# Varying a nanobody against a Sulfobacillus sterol carrier protein

The target is a sterol carrier protein from Sulfobacillus, or possibly one domain of it. The nanobody addresses a largely helical site where hydrophobic and charged side chains mingle.

Target sequence: MNLEDILSRFVDQCNNNQRLQEMNRDWTRRIQLVADDAPVRYWIRSEAGQLTAGRGELDGVDLEVRAPLAILEGVFSGAMSPTEPYNAGDLMVRGHQDDVMRLDIITLLIWGE

Starting nanobody: EVQLVESGGGLVQPGGSLTLSCAASGFTFSNSFMAWYRQAPGKKRELVAGIFTERLIVYMDSVKGRFTISRDNAKNSVYLQMNSLRAEDTAVYYCARHAPRWGYYDGDYISWGQGTLVTVSS

In silico complex, binder last:
């Protein structure tokens, strides 16, 4: 399963969660995912409480997540916590603090903790 | 050392109201997602409400419209206004602080208070 399929499943989980739809209703954001070890980029868009994902580059990126492809796959499939790769310097997140926290809470509501 | 001290719990009749308070110290309060969880006897601890800013607030479905979470960053405090209380709201309520997983790591992901008991009973 490649990252594109993983992201499709991730956004479907979010879009089937009524609490997340309400939380994100006024959150319009563009998230860029960058694989450190491959010449590919992916994105997630949030608009009107719905998330979509795709391949490629976005203009006007609000949040950037950068890691090796395997780490992106592990994190967005829910198989891996982002904490360990972040502490090791293998995963980086850039963007406004409020947006980073929201991404964290989205994963909390999807996978629980 | 993170400290979270809850207060405001008690016995209340169905339809009544309570305000829970949580005084926090030992961390940067304004940068933390603060939450109220509850645990009824024999049940798992569940997220009731959480707040980061006024634009990032979450409620569990059964309390939406009845409970209001708020925070006062100047007082390092978070509050839960509980209205229209029902018997099923009976639980120990815990204040919690979430460390971000998508960035900074400070050890424990969630820090917990000792809890305050809310009993809704006729």
């Amino acid at each position: 399963m490649n990252l594109e399929d993983i992201l499709s499943r991730f956004v479907d989980q979010c879009n089937n969660n009524q609490r997340l739809q309400e939380m994100n209703r006024d959150w319009t954001r563009r998230i860029q995912l960058v694989a450190d070890d491959a010449p590919v980029r992916y994105w997630i868009r949030s608009e009107a409480g719905q998330l979509t994902a795709g391949r490629g580059e976005l203009d006007g990126v609000d949040l950037e997540v950068r890691a090796p492809l395997a780490i992106l796959e592990g994190v967005f499939s829910g198989a891996m916590s982002p904490t360990e790769p972040y502490n090791a310097g293998d995963l980086m997140v850039r963007g406004h603090q409020d947006d980073v926290m929201r991404l964290d809470i989205i994963t909390l509501l999807i996978w629980g903790e | 050392e993170v400290q979270l001290v809850e207060s405001g719990g008690g016995l209340v009749q169905p339809g009544g109201s309570l305000t829970l308070s949580c005084a926090a110290s030992g961390f940067t309060f304004s940068n933390s997602f603060m939450a109220w969880y509850r645990q009824a006897p024999g049940k798992k601890r569940e997220l009731v409400a959480g707040i980061f800013t006024e634009r990032l607030i979450v409620y569990m479905d059964s309390v939406k419209g009845r409970f209001t979470i708020s925070r006062d960053n100047a007082k390092n405090s978070v509050y839960l206004q509980m209205n229209s209380l029902r018997a099923e709201d009976t639980a120990v309520y815990y204040c919690a602080r979430h460390a971000p997983r998508w960035g900074y790591y400070d050890g424990d992901y969630i820090s917990w208070g000792q809890g305050t008991l809310v009993t809704v009973s006729s």

All structures and changes in binding described here are computed, not measured. Numbering is sequential along each chain and follows no antibody scheme. Every change is in the binder, and each mutant is built on and compared with the current lead, initially the starting nanobody.

## T53V+A99K+Y109I

In CDR2, T53 grazes target D98. In CDR3, A99 grazes target D104, while Y109 has no stable partner. In the prediction, this mutant looks like a step backward.

V53 loses touch with the target, and K99 and I109 only brush target D104 and T83, respectively. Binder F52 and L56 also lose some packing, which may contribute, but no single change can be blamed.

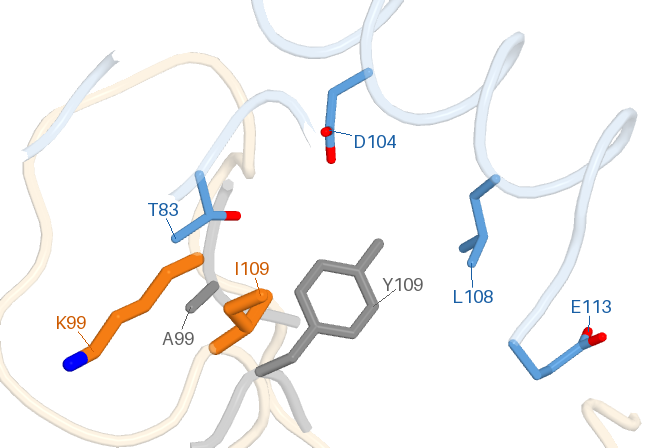
Y109I and A99K near target T83, D104, L108 and E113, with old side chains gray, new ones orange and target residues blue. The close-ups each come from a single predicted structure, whose polar contacts are dashed; a bond that most other predictions lack is treated as absent in the text.

## V58E

V58, in CDR2, rests against target M23. The V58E variant's predicted grip is looser than before.

Glutamate keeps that contact and adds a salt bridge to target R102, while binder W102 loses target V65. The new ion pair may not repay the cost of stripping water from the carboxylate.

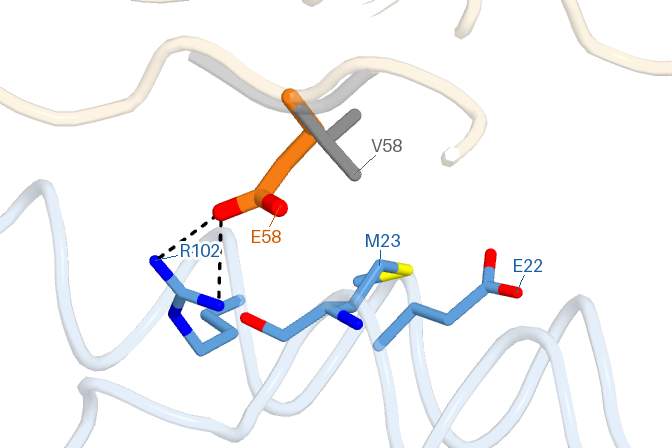
V58E near target E22, M23 and R102, with the old binder overlaid on the new pose.

## F52Y+R55D+Y105S

In CDR2, F52 lies against target Q97, D98 and M101, and the R55 backbone hydrogen-bonds to target R102. Y105, in CDR3, skims target T83 and N87. The model says these changes leave the interface about as strong as before.

Y52 trades contact with target Q97 for a hydrogen bond to target D98. D55 keeps the backbone bond and S105 remains peripheral, suggesting that neither position depends much on its side chain here.

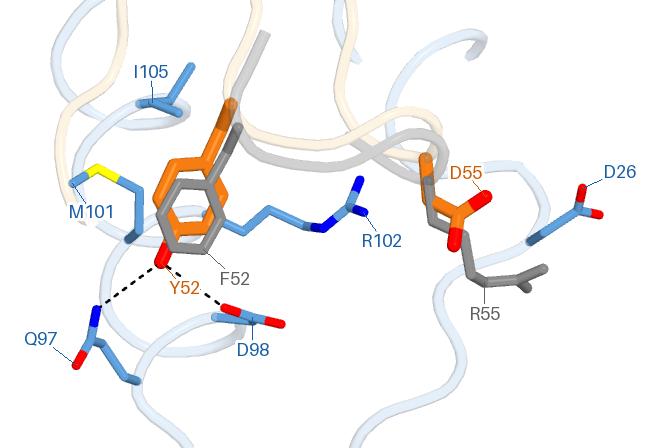
F52Y and R55D near target D26, Q97, D98, M101 and R102.

## F52Y

Here the only change adds a hydroxyl to F52, the ring against target Q97, D98 and M101. The binder's computed hold is essentially unchanged, and the starting nanobody remains the current lead.

Tyrosine again bonds to target D98 and leaves target Q97, while binder L56 shifts from target M101 to I105. Gains and losses seem to cancel.

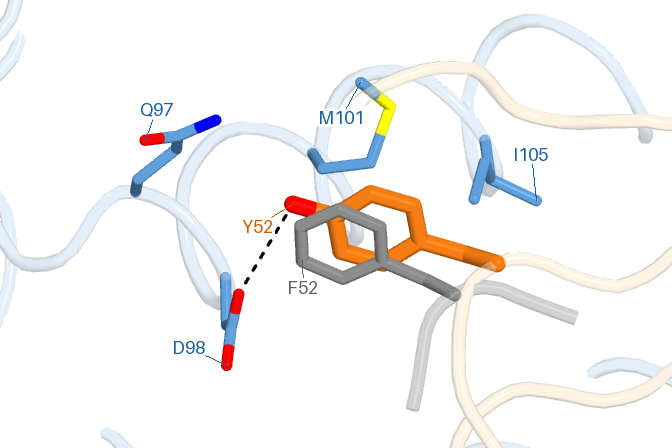
F52Y beside target Q97, D98, M101 and I105.

## F52Y+G103Y

The same change at F52 is paired with one at G103, a CDR3 residue in faint contact with target Y86. As modelled, this mutant looks like a wash.

Y52 behaves as before, and Y103 settles against target Q97 and V100. The contacts do not explain why this added packing brings no benefit.

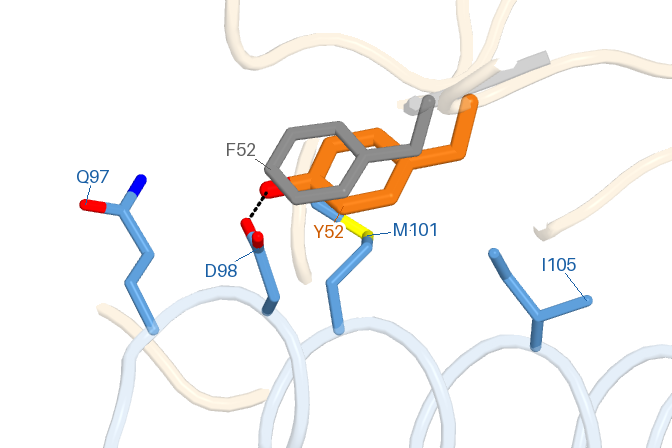
The F52Y change of this pair, beside target Q97, D98, M101 and I105.

## F52Y+T53N

F52Y now comes with a change at its CDR2 neighbor T53, which grazes target D98. This variant's predicted grip is tighter than before, and it becomes the current lead.

Y52 bonds to target D98, which N53 still only brushes. Elsewhere, binder R55 bonds to the target D26 backbone and binder Y104 meets target Y86. Since F52Y alone is neutral, T53N appears to make the difference in this pairing, perhaps by adjusting how the loops sit.

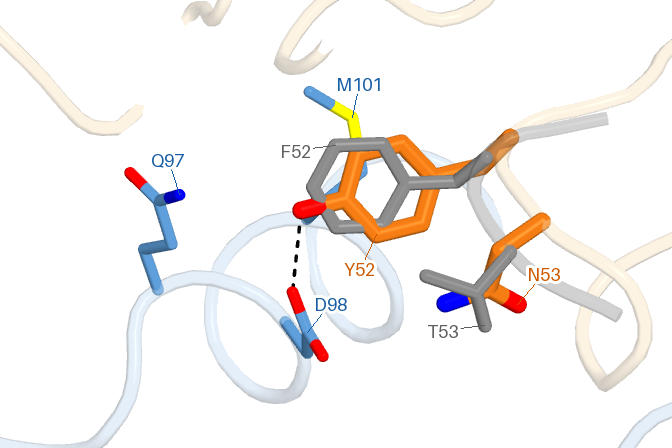
F52Y and T53N beside target Q97, D98 and M101.

## L56Q+R101H

L56, in CDR2, nestles among target M23, M101, R102 and I105. R101, in CDR3, lies on target P82, forms a salt bridge with target D104 and hydrogen-bonds to target T83 and T107. The model says the pair greatly weakens the interface.

Q56 bonds to the target D98 backbone but packs only against target R102. H101 keeps its main-chain bonds but loses the salt bridge and the bond to target T107. Lost hydrophobic contact and lost positive charge may both contribute.

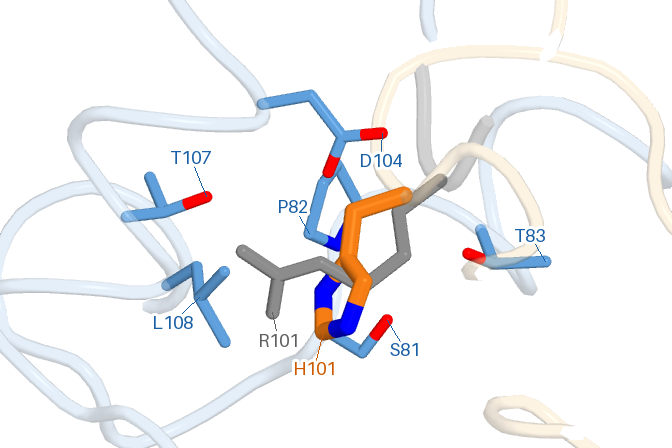
R101H near target P82, T83, D104 and T107.

## R101K

Lysine preserves the charge of R101, the partner of target D104 and T107. In this variant, the binder's predicted hold is about the same, and the current lead keeps arginine.

K101 retains packing with target P82 and backbone bonds to target T83 and D104, but lacks the salt bridge. A long, flexible cation near the acidic residue may be enough without a fixed ion pair.

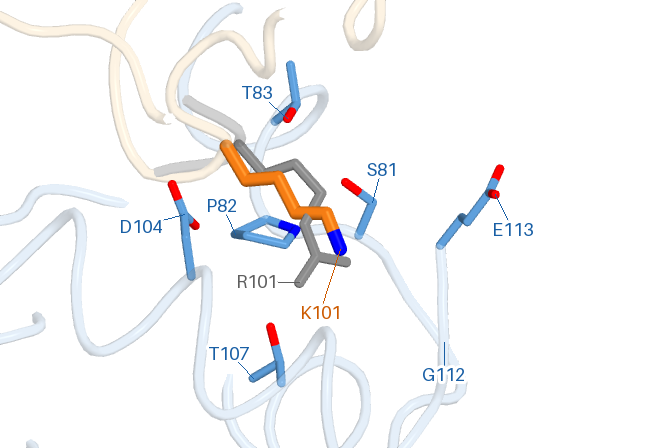
R101K near target P82, T83, D104, T107 and E113.

## N31V+L56Q+Y104H

N31, in CDR1, lightly touches target Q97 and M101. L56 covers the patch around target M23 and I105, and Y104, in CDR3, leans on target Y86 and N87. The mutant looks like a step backward in the model.

V31 stays marginal and H104 adds a hydrogen bond to target N87. Q56 again gives up most of leucine's packing, and binder R101 loses its salt bridge. L56Q is a plausible cause, although it is not tested alone.

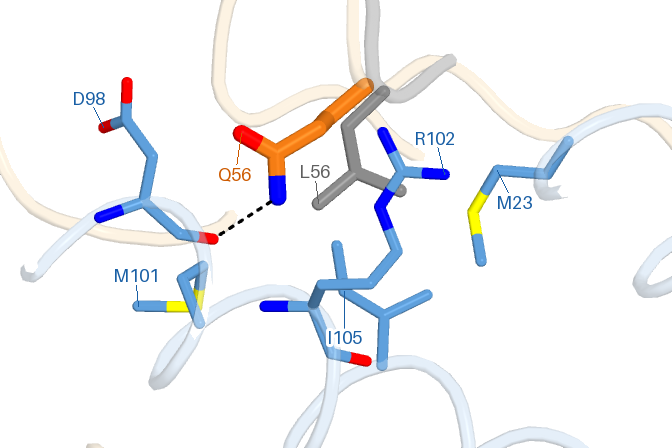
L56Q among target M23, D98, M101, R102 and I105.

## V58D+P100N+R101L

V58 contacts target M23, P100 in CDR3 skims target M101 and D104, and R101 pairs with target D104. The variant's computed grip is tighter than before, making it the current lead.

D58 forms a salt bridge with target R19 and rests on target L109, while the backbone of binder framework residue L47 also bonds to that arginine. N100 packs against target M101 and D104. L101 keeps the main-chain bonds but loses those of arginine's side chain. The new links to target R19 may help outweigh that loss, though the three changes are not separated here.

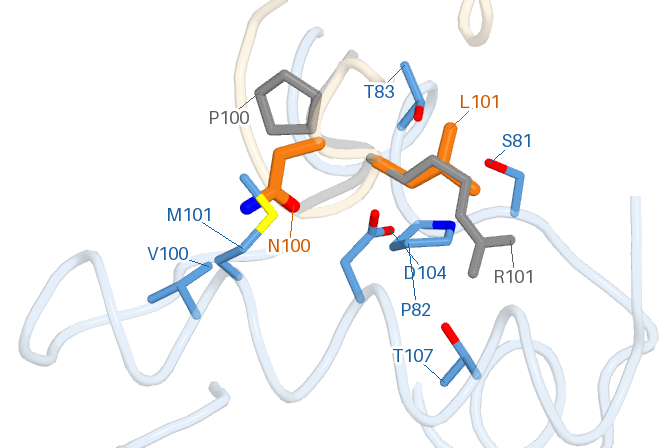
R101L and P100N near target P82, T83, M101, D104 and T107.

## D58Y

An aromatic ring replaces D58, the partner of target R19 and L109. The model says D58Y weakens the interface.

Tyrosine touches both residues, but a hydrogen bond replaces the salt bridge, and binder L47 loses its bond to target R19. A bulky neutral group seems a poorer match for this arginine than a compact acid.

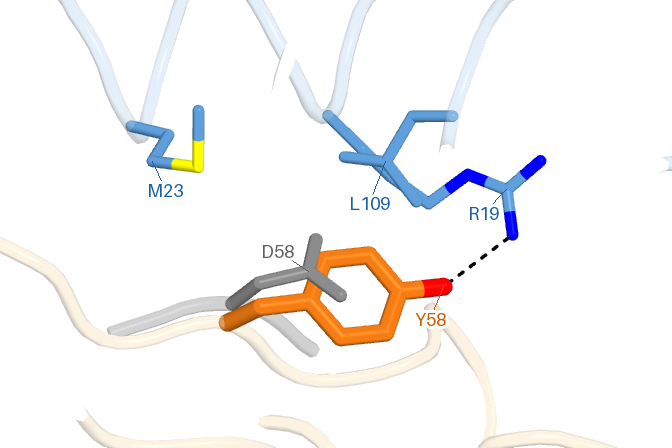
D58Y beside target R19, M23 and L109.

## N31T+L101Y

N31 brushes target Q97 and M101, while L101 lies on target P82 and bonds through its backbone to target T83 and D104. In this variant, the binder's predicted hold is weaker.

T31 remains peripheral. Y101 loses the backbone bonds and only grazes target Y86 and D104, so a poorly seated ring is the likelier, though unproven, cause.

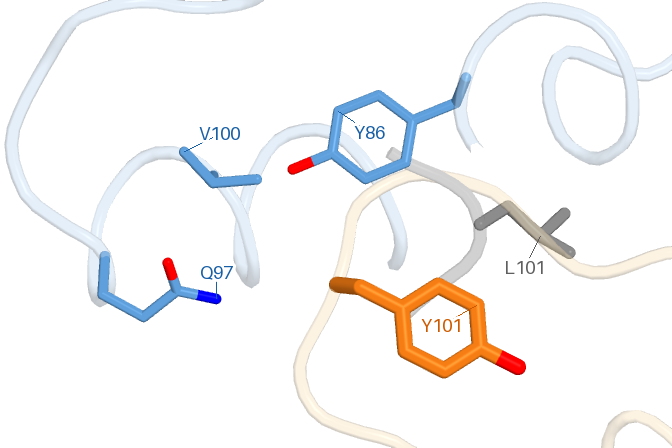
L101Y near target Y86, Q97 and V100, with the old binder overlaid on the new pose.

## H98R

H98, in CDR3, sits against target L108. By prediction, the H98R mutant looks like a setback.

Arginine keeps that contact and gains a salt bridge to target D104. However, binder Y109 loses its hydrogen bond to the same aspartate, and binder L47 lets go of target R19. The new pairing may displace more than it supplies.

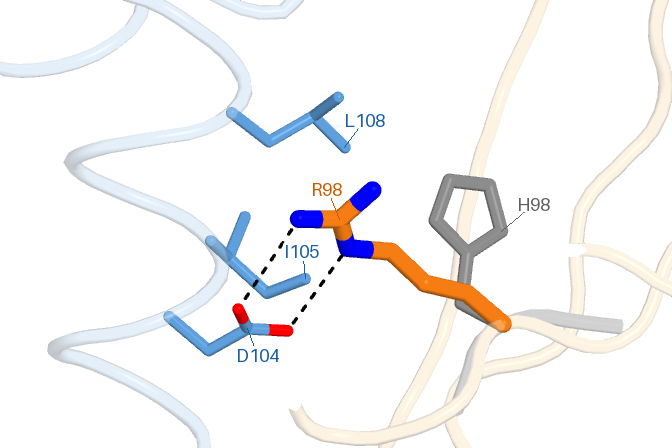
H98R beside target D104, I105 and L108.

## D58Q

A neutral amide replaces D58, which pairs with target R19 and touches target L109. The variant's modelled grip is looser than before.

Q58 lies against target M23 and L109, but target R19 loses both the salt bridge and its bond to binder L47. With the glutamate and tyrosine results, this suggests that aspartate's charge and short reach both matter.

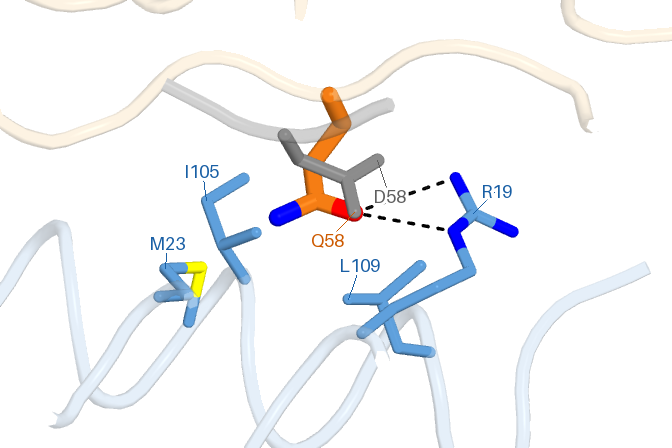
D58Q beside target R19, M23, I105 and L109.

## F33L

F33, in CDR1, presses against target M101 and I105. The model says F33L severely weakens the interface.

No reliable binding arrangement emerges, so leucine's contacts cannot be described. The broad, flat ring may provide support that a smaller, branched side chain cannot.

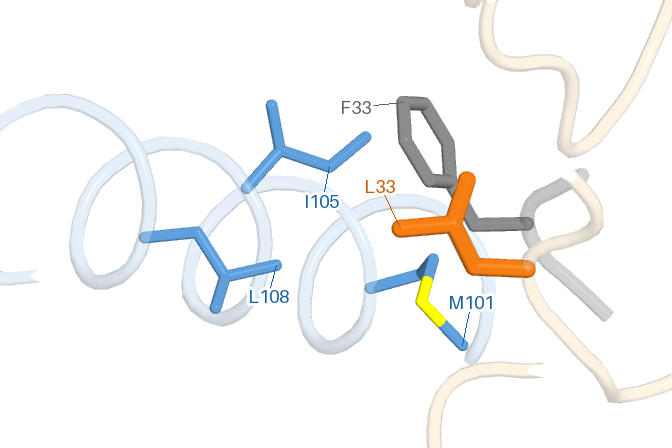
F33L with target M101, I105 and L108.

## L101R

Arginine returns in place of L101, which touches target P82 and makes only main-chain hydrogen bonds. The binder's predicted hold is far stronger, and this mutant becomes the current lead.

R101 recovers the salt bridge to target D104 and the hydrogen bond to target T107, and also bonds to the backbones of target D104 and G112. A long cation appears well suited to these oxygen-rich surroundings. The earlier triple mutant therefore probably advances in spite of R101L.

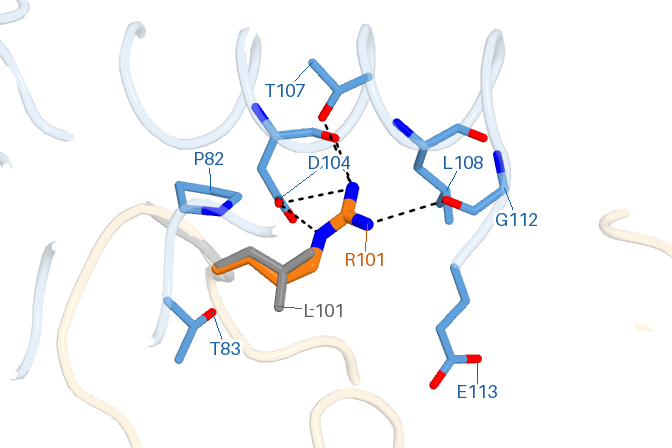
L101R near target P82, T83, D104, T107 and G112.

## N100S+W102F+Y104P

All three changes fall in CDR3. N100 contacts target M101, W102 fits among target V65, V75, F76, P82, L103 and D104, and Y104 now only skims target Y86 and N87. The prediction makes this mutant look like a large step backward.

F102 picks up target L91 and V93 but loses target V65 and F76. S100 shifts to target D104, and P104 hardly engages. Poorer filling of the hydrophobic pocket is a likely cause, though proline may also strain the loop.

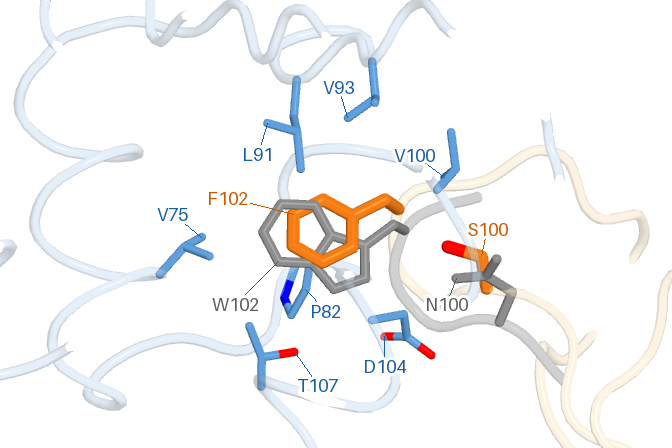
W102F and N100S near target V75, P82, L91, V93 and D104.

## N100P+W102F

N100, against target M101, reverts to proline as the pocket residue W102 again becomes phenylalanine. This variant's expected grip is far looser than before.

P100 makes only glancing contacts, and F102 again fails to reach target V65 and F76. Because the starting nanobody accommodates P100, the smaller ring is the main suspect in both mutants, although neither isolates it.

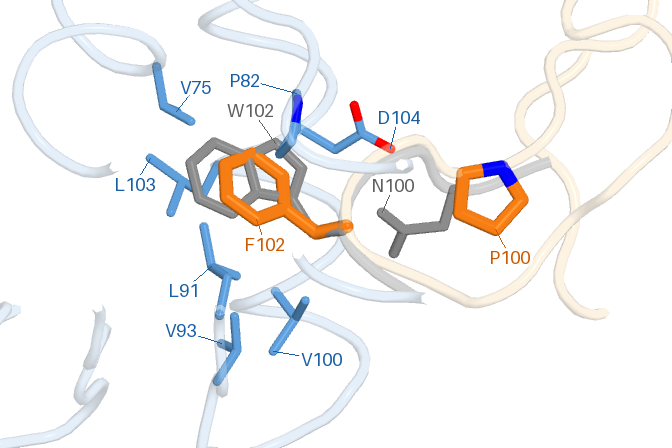
W102F and N100P near target V75, P82, L91, L103 and D104.

## R101Y

Tyrosine replaces R101, whose side chain links target D104, T107 and G112. The model says R101Y sharply weakens the interface.

Y101 lies against target S81, P82, D104 and T107 and keeps some main-chain bonds, but the salt bridge and side-chain hydrogen bonds disappear. Given that lysine is tolerated, aromatic packing seems unable to replace a flexible positive charge.

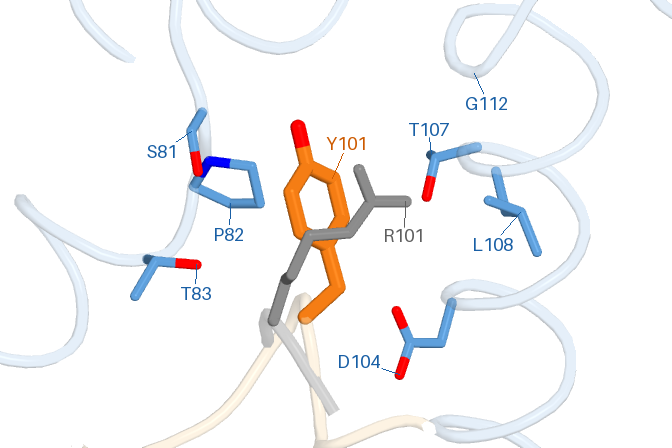
R101Y near target S81, P82, D104, T107 and G112.

## The final design and what the target wants

The best design overall is the lead produced by L101R. It differs from the start by F52Y+T53N+V58D+P100N and is predicted to bind far better, with a confidently modelled interface.

Final nanobody: EVQLVESGGGLVQPGGSLTLSCAASGFTFSNSFMAWYRQAPGKKRELVAGIYNERLIDYMDSVKGRFTISRDNAKNSVYLQMNSLRAEDTAVYYCARHANRWGYYDGDYISWGQGTLVTVSS

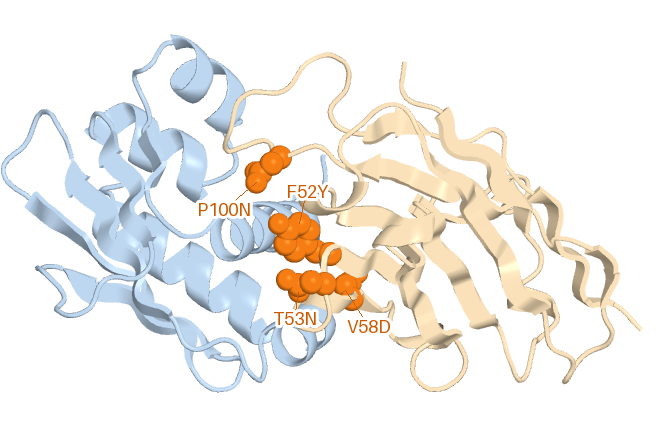
The final complex, with the target pale blue, the binder pale orange and side chains that differ from the start as orange spheres.

The predictions favor large aromatic groups at two binder positions: F33 against target M101 and I105, and W102 in the pocket lined by target V65, V75 and F76. Hydrophobic L56 appears to suit the patch at target M23 and M101, although the evidence for L56 and W102 comes from combined changes.

They also favor well-placed charges: a long cation at binder position 101 facing target D104, and a short acid at binder position 58 facing target R19. Binder Y52 and N53 are favored together, and both hydrogen-bond to target D98 in the final model. The separate value of binder N100 is unresolved.

The models discourage smaller side chains at binder positions 33 and 102, glutamine at 56, neutral residues at 101, and longer replacements for aspartate at 58. An added salt bridge is not enough on its own, since V58E and H98R each gain one while losing other contacts, and both are predicted to bind less well.